Target, a phage gp6-like head-tail connector protein from Enterobacterales: MLALEKVKGQCRIDSDYHGEDDLLTSYIRASYRFVENFTRRKLMETLPADTNPHDFCEGAPLLFDADIETAMLLLIVHWYANREAVVIGESATKMPLAVEELLQPYKVYGL

Starting design, a 63-residue minibinder: SPAVEAIVEALAELAEEVRGESVRALRAIARFLEEYIRAVDDPEDREELRSLLREVREMIREN

Structure prediction before any mutation:
């Protein structure tokens, strides 16, 4: 699981400031759900011993690795930077293509 | 702007963290920066983003 303290460090939030902990926890959960929905896989910190790496069916285990972590952190930074309204621009606040492109090789193709 | 400053700081740290681990992650950071540069209106915000983008592109080239 992506640690709250790492996310606070990435967003330049002092470790002793707790006013946004609930918000950031919600973003962590949302990033987890986004990755699972986009890839159509179940995100895991460790893979089951009998995992077949060539079995790309819906719900297949997806290891939480550096690429997945980077994708989730990019999402969280994006949401956090825009948390106070559409300050940057309406079209700029939609899901960054960079995140989807990073996750693309992990996506289950079935349909 | 405070939003752009937060993005730049976060992504600079993230780029340093992944530069020896994943060129794919570095490329994603660069693409993220490119998207923000296109959307941001303020010239100072754009230049801050472009400065980091140049650094990330150097990291990619070095790997």
């Amino acid at each position: 699981m992506l640690a709250l303290e790492k996310v606070k460090g990435q967003c330049r939030i002092d470790s002793d400031y707790h006013g946004e902990d609930d918000l950031l926890t919600s973003y962590i959960r949302a990033s987890y759900r986004f990755v699972e929905n986009f890839t159509r896989r179940k995100l895991m910190e460790t893979l089951p011993a009998d995992t077949n790496p060539h079995d790309f069916c819906e719900g297949a285990p997806l290891l939480f690795d550096a690429d997945i972590e980077t994708a989730m952190l990019l999402l969280i930074v994006h949401w956090y930077a825009n948390r106070e309204a559409v300050v940057i621009g309406e079209s700029a606040t939609k899901m960054p293509l960079a995140v989807e492109e990073l996750l693309q090789p992990y996506k289950v193709y079935g349909l | 702007s405070p939003a752009v400053e937060a993005i730049v700081e976060a992504l600079a740290e993230l780029a340093e963290e992944v530069r020896g681990e994943s060129v794919r992650a570095l490329r994603a950071i660069a693409r993220f920066l490119e998207e923000y540069i296109r959307a941001v209106d303020d010239p100072e915000d754009r230049e801050e983003l472009r400065s980091l983008l140049r650094e990330v592109r150097e990291m990619i080239r070095e790997n």

The binder lays two helices against a mostly helical face of the target. The first runs past the target's Lys6, Gln10, Leu73, Leu74, Val77 and Ala81. The second reaches the target's Asp67, Thr70, His78, Asn82 and the stretch from Pro96 to Pro105. All structures and shifts in binding described here are computed, and none has been confirmed by measurement. Each variant is compared with its parent, the best design up to that point.

## Glu35 to Arg

The binder's Glu35 rests against the target's Pro96 and Leu97 and hydrogen bonds to the backbone of Leu97 and Ala98. With Arg here, the variant ranks far lower, and no reliable bound arrangement emerges. A carboxylate can accept hydrogen bonds from backbone NH groups and Arg cannot, which probably explains the loss.

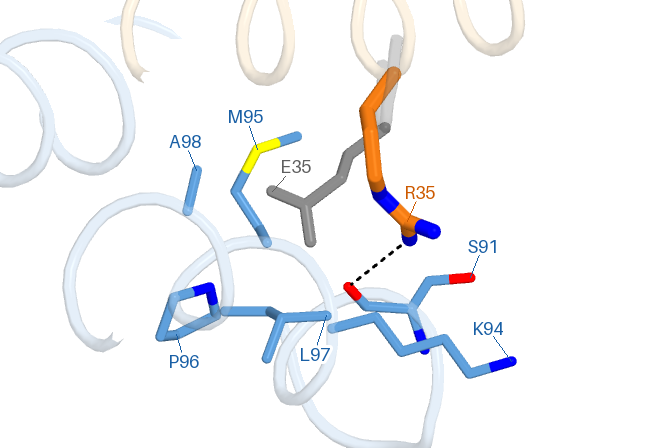
Glu35 to Arg beside target Pro96, Leu97 and Ala98, with the old side chain gray, the new one orange and target residues blue. Each close-up shows one of several predicted models, with close polar atoms joined by dashes; the text counts only contacts that most of the models share.

## Arg31 to Leu, Phe32 to Leu

In the parent, Arg31 touches the target's Ala98 and forms a salt bridge with its Glu101, while Phe32 sits among target Leu74, His78 and Pro96. The predicted effect of the two leucines is strongly negative. Leu31 stays in contact but cannot pair charges, and Leu32 reaches only Pro96. Either the missing salt bridge or the poorer packing could be responsible.

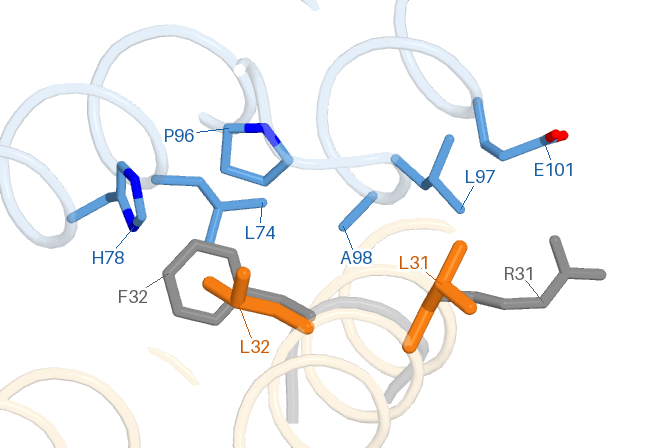
Arg31 to Leu and Phe32 to Leu, with target Leu74, His78, Pro96 and Glu101.

## Arg24 to Tyr, Ala28 to Tyr

The binder's Arg24 pairs with the target's Asp67, hydrogen bonds to the backbone of its Leu102 and lies against Leu102 and Pro105. Binder Ala28 also touches Leu102. This variant ranks much worse, and its placement on the target is uncertain. Two rings may crowd this patch, and the charge pair is removed as well.

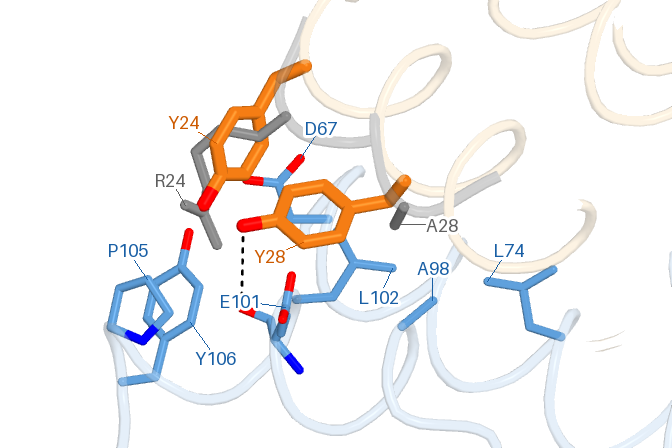
Arg24 to Tyr and Ala28 to Tyr near target Asp67, Leu102 and Pro105.

## Ala10 to Tyr, Arg31 to His

Binder Ala10 lies against the target's Gln10 and Val77, and Arg31 makes the salt bridge to target Glu101. Together the changes are expected to hurt badly. Tyr10 adds contacts with the target's Cys11 and Leu73, and His31 hydrogen bonds to Glu101, but binder Tyr36 loses its hydrogen bond to target His78. The larger ring may shift the helices, though the weaker charge at 31 could matter too.

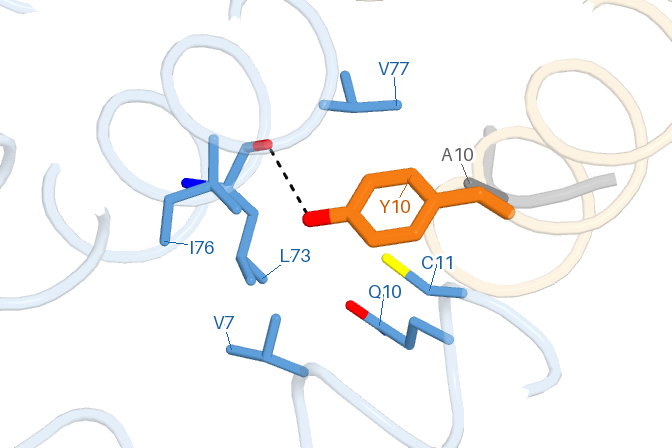
Ala10 to Tyr among target Gln10, Cys11, Leu73 and Val77.

## Ile7 to Tyr

The binder's Ile7 touches the target's Ala81. With Tyr in its place, the design is predicted to bind more weakly. The new side chain reaches target Val77 and hydrogen bonds to the Ala81 backbone, while binder Tyr36 loses its hydrogen bonds to target His78 and Asn82. The ring seems to gain its contacts by disturbing neighboring ones.

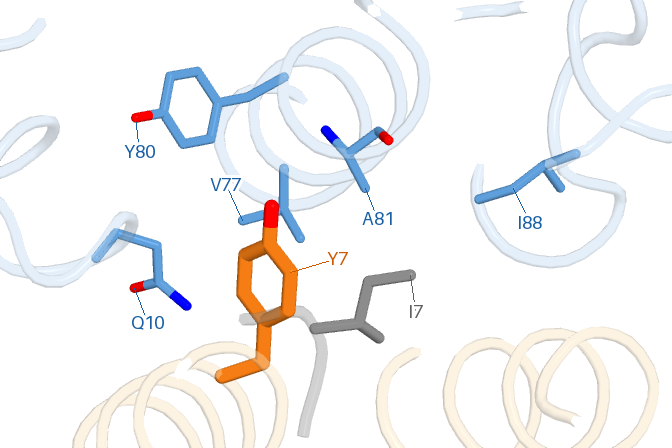
Ile7 to Tyr beside target Val77 and Ala81.

## Ala10 to Ser

This change adds a hydroxyl to the binder's Ala10, which sits against target Gln10 and Val77. The variant ranks higher and becomes the parent. Ser10 hydrogen bonds to both the side chain and the backbone of Gln10, and binder Glu13 gains a salt bridge to target Arg12. Serine probably suits the spot because it offers a polar partner with little added bulk.

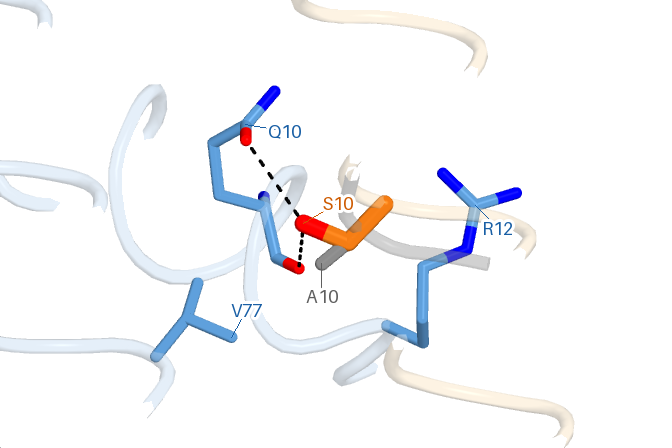
Ala10 to Ser with target Gln10, Arg12 and Val77.

## Tyr36 to Ser

In the Ser10 parent, Tyr36 hydrogen bonds to the target's His78 and Asn82 and leans on His78 and Ile88. The serine variant ranks far worse. Ser36 makes no lasting contact, and binder Leu14 slips off target Leu73 and Leu74. That wider rearrangement may matter more than the loss of the ring itself.

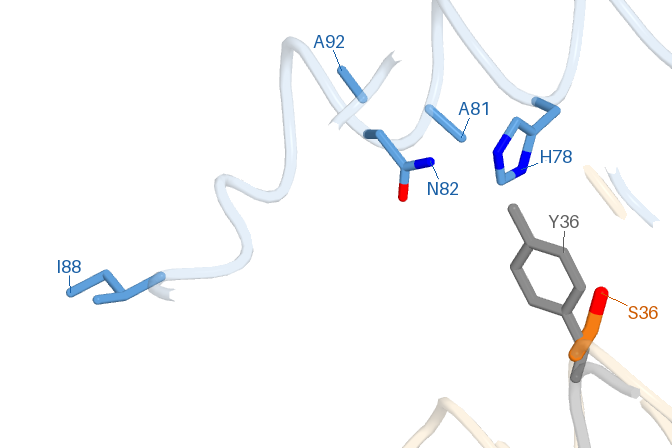
Tyr36 to Ser near target His78, Asn82 and Ile88.

## Arg24 to Val

The binder's Arg24 now hydrogen bonds to the backbone of both target Glu101 and Leu102, besides its salt bridge to Asp67. The predicted effect of Val is negative. It only grazes Asp67 and Leu102. Since this change comes alone, it suggests that the reach and polar tip of Arg are useful here.

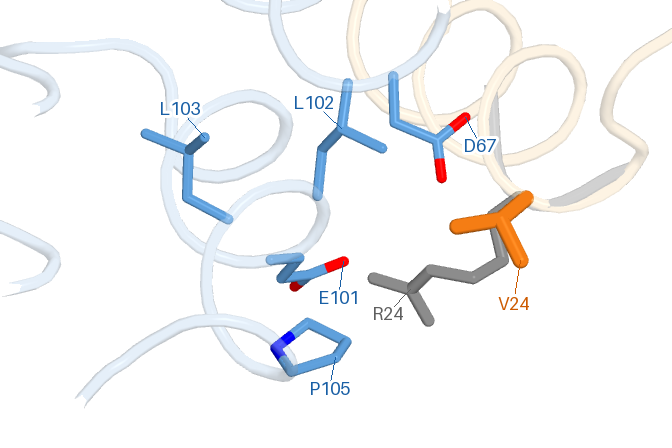
Arg24 to Val with target Asp67, Glu101 and Leu102.

## Leu14 to Tyr, Arg24 to Trp

Binder Leu14 nestles against the target's Leu73 and Leu74, and Arg24 spans target Asp67 and Leu102. With aromatic residues at both positions, the variant ranks much lower and has no dependable bound structure. Trp cannot replace the salt bridge and Tyr may be too large, but their effects cannot be separated.

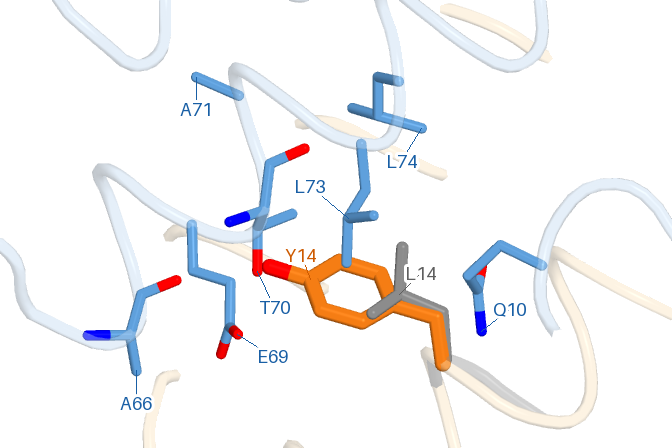
Leu14 to Tyr, laid onto the parent's pose, near target Thr70, Leu73 and Leu74.

## Glu17 to Gly, Arg24 to Phe

Both changes replace a binder residue in a salt bridge: Glu17 pairs with target Lys6, and Arg24 with target Asp67. The variant is predicted to bind more weakly. Gly17 has no stable contact, and Phe24 keeps only the packing on target Leu102. Losing the charge pairs is a likely cause, and glycine may also loosen the helix.

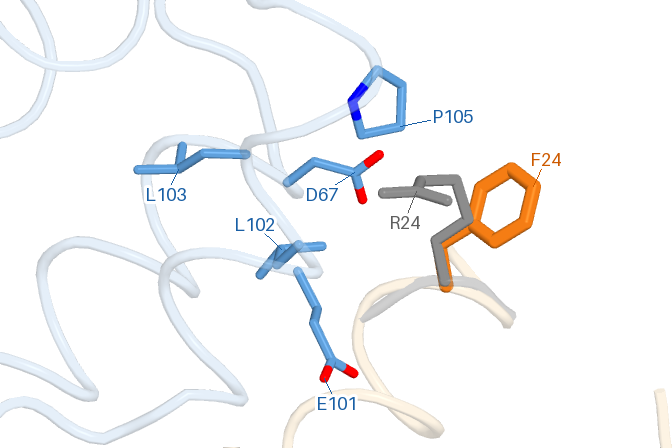
Arg24 to Phe beside target Asp67, Leu102 and Pro105.

## Ala25 to Leu

The binder's Ala25 sits against the target's Thr70. Leu is expected to hurt considerably. It lies on target Ala66 and Asp67 instead, binder Ser22 loses its hydrogen bond to Asp67, and Arg24 comes off target Pro105. There appears to be room here only for a small side chain.

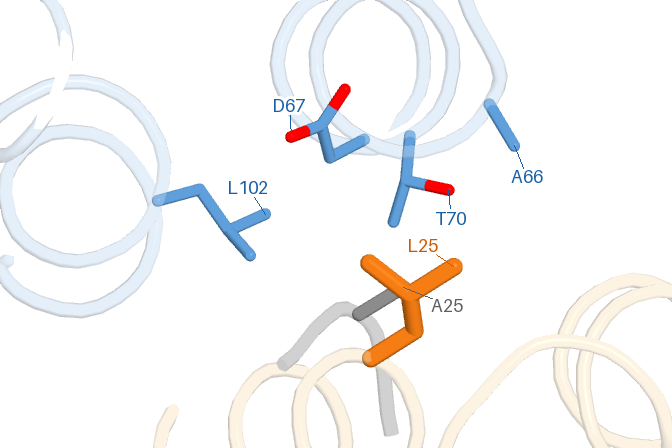
Ala25 to Leu among target Ala66, Asp67 and Thr70.

## Glu9 to Met, Phe32 to Gln

In the parent, Glu9 forms a salt bridge with the target's Arg12, and Phe32 lies among target Leu74, His78 and Pro96. This pair of changes ranks far lower. Met9 still touches Arg12, without the charge attraction, and Gln32 keeps only Pro96. A flexible amide is probably a poor substitute for the ring, although either change could contribute.

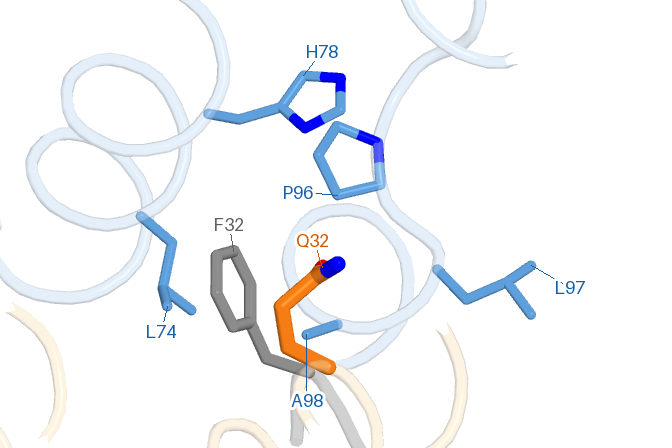
Phe32 to Gln with target Leu74, His78 and Pro96.

## Val4 to Leu, Glu13 to Phe

Binder Val4 just brushes the target's Ile88, while Glu13 pairs with target Arg12. The variant ranks worse. Leu4 remains just as peripheral, and Phe13 hardly reaches target Gln10. The likelier cause is that a salt bridge is given up with almost no packing in return.

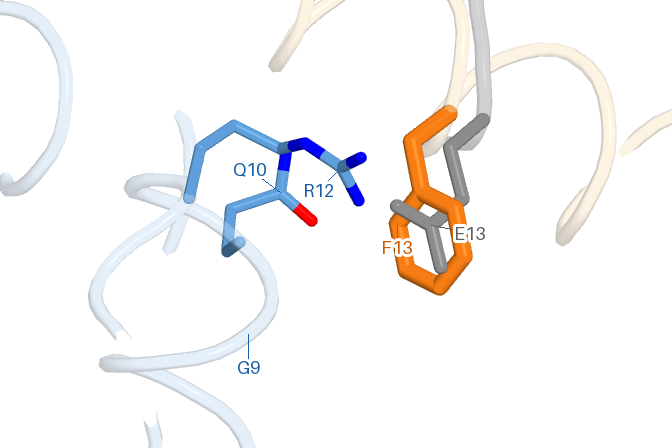
Glu13 to Phe near target Gly9, Gln10 and Arg12.

## Ala28 to Met, Phe32 to Tyr

The binder's Ala28 touches target Leu102, and Phe32 contacts target Leu74, His78 and Pro96. Enlarging both has a strongly negative predicted effect. Met28 extends to target Ala98, and Tyr32 keeps the ring's contacts and hydrogen bonds to His78. However, binder Tyr36 loses its own bond to His78, and Ser10 its bond to the side chain of target Gln10. The added bulk may keep the binder from seating as before.

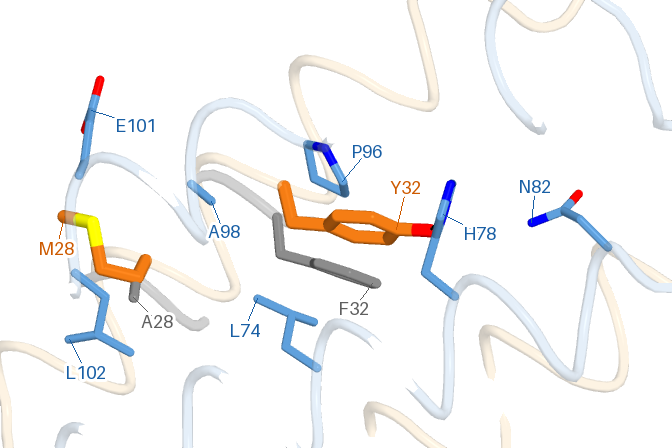
Ala28 to Met and Phe32 to Tyr, with target Leu74, His78, Ala98 and Leu102.

## Leu14 to Gln

This change puts a polar side chain where binder Leu14 meets the target's Leu73 and Leu74. The variant ranks about level with the parent, which is kept. Gln14 still touches Leu73 and hydrogen bonds to target Gln10 and Thr70. These gains seem to offset the lost Leu74 contact and hydrogen bonds lost by binder Ser10 and Glu35.

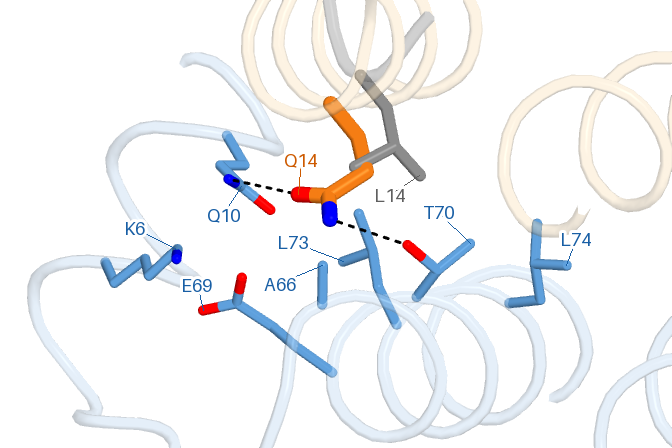
Leu14 to Gln among target Gln10, Thr70, Leu73 and Leu74.

## Glu13 to Lys, Phe32 to Arg

Binder Glu13 is paired with the target's Arg12, and Phe32 rests on target Leu74, His78 and Pro96. With both made positive, the design is predicted to bind much more weakly. Lys13 lies on target Gly9 and Gln10, with no bridge to Arg12. Arg32 bonds to target His78 and Glu90, but binder Tyr36 loses both hydrogen bonds. A like charge near Arg12 and a charge against Leu74 are both plausible costs.

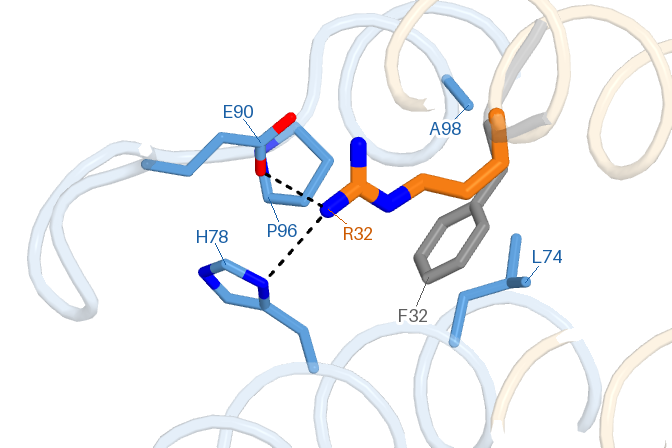
Phe32 to Arg with target Leu74, His78, Glu90 and Pro96.

## Ala3 to Pro, Ala6 to Phe

In the parent, Ala3 touches the target's Ile88, and Ala6 only skims target Arg12. The variant is predicted to bind more tightly, and both changes are carried forward. Pro3 makes little contact, whereas Phe6 settles against target Cys11, Val77, Tyr80 and Ala81, and binder Leu11 regains contact with target Leu74. The ring probably covers an unused hydrophobic patch, though neither change is tested alone.

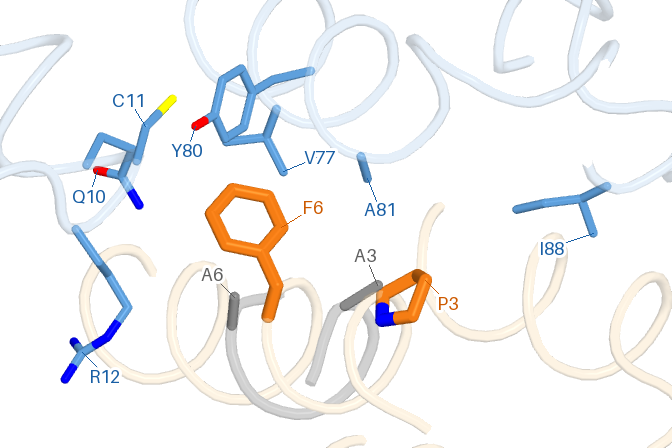
Ala3 to Pro and Ala6 to Phe near target Cys11, Val77, Tyr80 and Ala81.

## Tyr36 to Asn

In the new parent, Tyr36 lies against the target's His78 and hydrogen bonds to His78 and Asn82. With Asn the ranking is essentially unchanged, and Tyr stays. Asn36 has no persistent contact, so the local picture does not explain why it fares differently from Ser. This time binder Leu14 stays in place, and the parent's Phe6 may be steadying the interface.

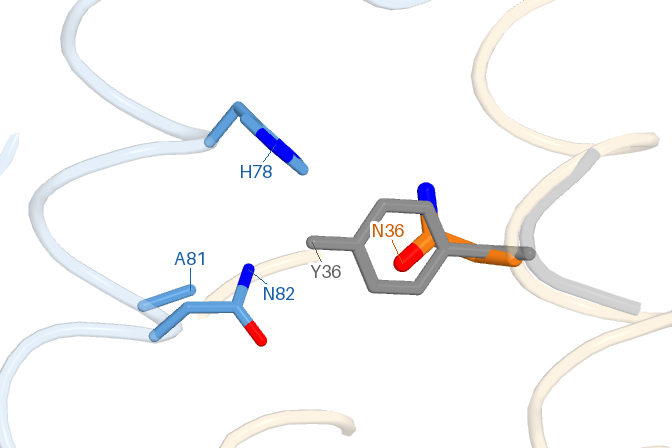
Tyr36 to Asn beside target His78, Ala81 and Asn82.

## What the target wants

The best design combines Ala3 to Pro, Ala6 to Phe and Ala10 to Ser. It ranks far higher than the start, and its interface is predicted with confidence.

Final sequence: SPPVEFIVESLAELAEEVRGESVRALRAIARFLEEYIRAVDDPEDREELRSLLREVREMIREN

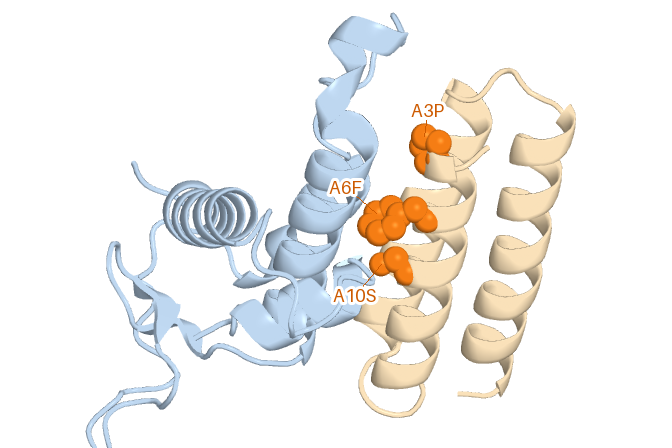
The final complex, with the target pale blue, the binder pale orange and the side chains that differ from the start as orange spheres.

On the binder's first helix, the predictions favor a small hydrogen-bonding residue at 10, facing target Gln10, and a ring at 6, tested alongside Pro3, on the patch around target Val77 and Tyr80. Ile is preferred to Tyr at 7, while 14 accepts Leu or Gln. Acidic residues at 9, 13 and 17 complement target Arg12 and Lys6, although each is replaced only in a double change.

On the second helix, they favor Arg24 for target Asp67, a small residue at 25 against target Thr70, and Glu35 for the backbone of target Leu97 and Ala98. Ala28, Arg31 and Phe32 also look best kept, on the evidence of paired changes. Position 36 is less settled: Ser ranks far below Tyr in one parent, and Asn matches it in another.

The main things to avoid are extra bulk where the binder already sits close, the loss of a salt bridge, and a positive charge at 35. New contacts often rank poorly when they displace existing ones.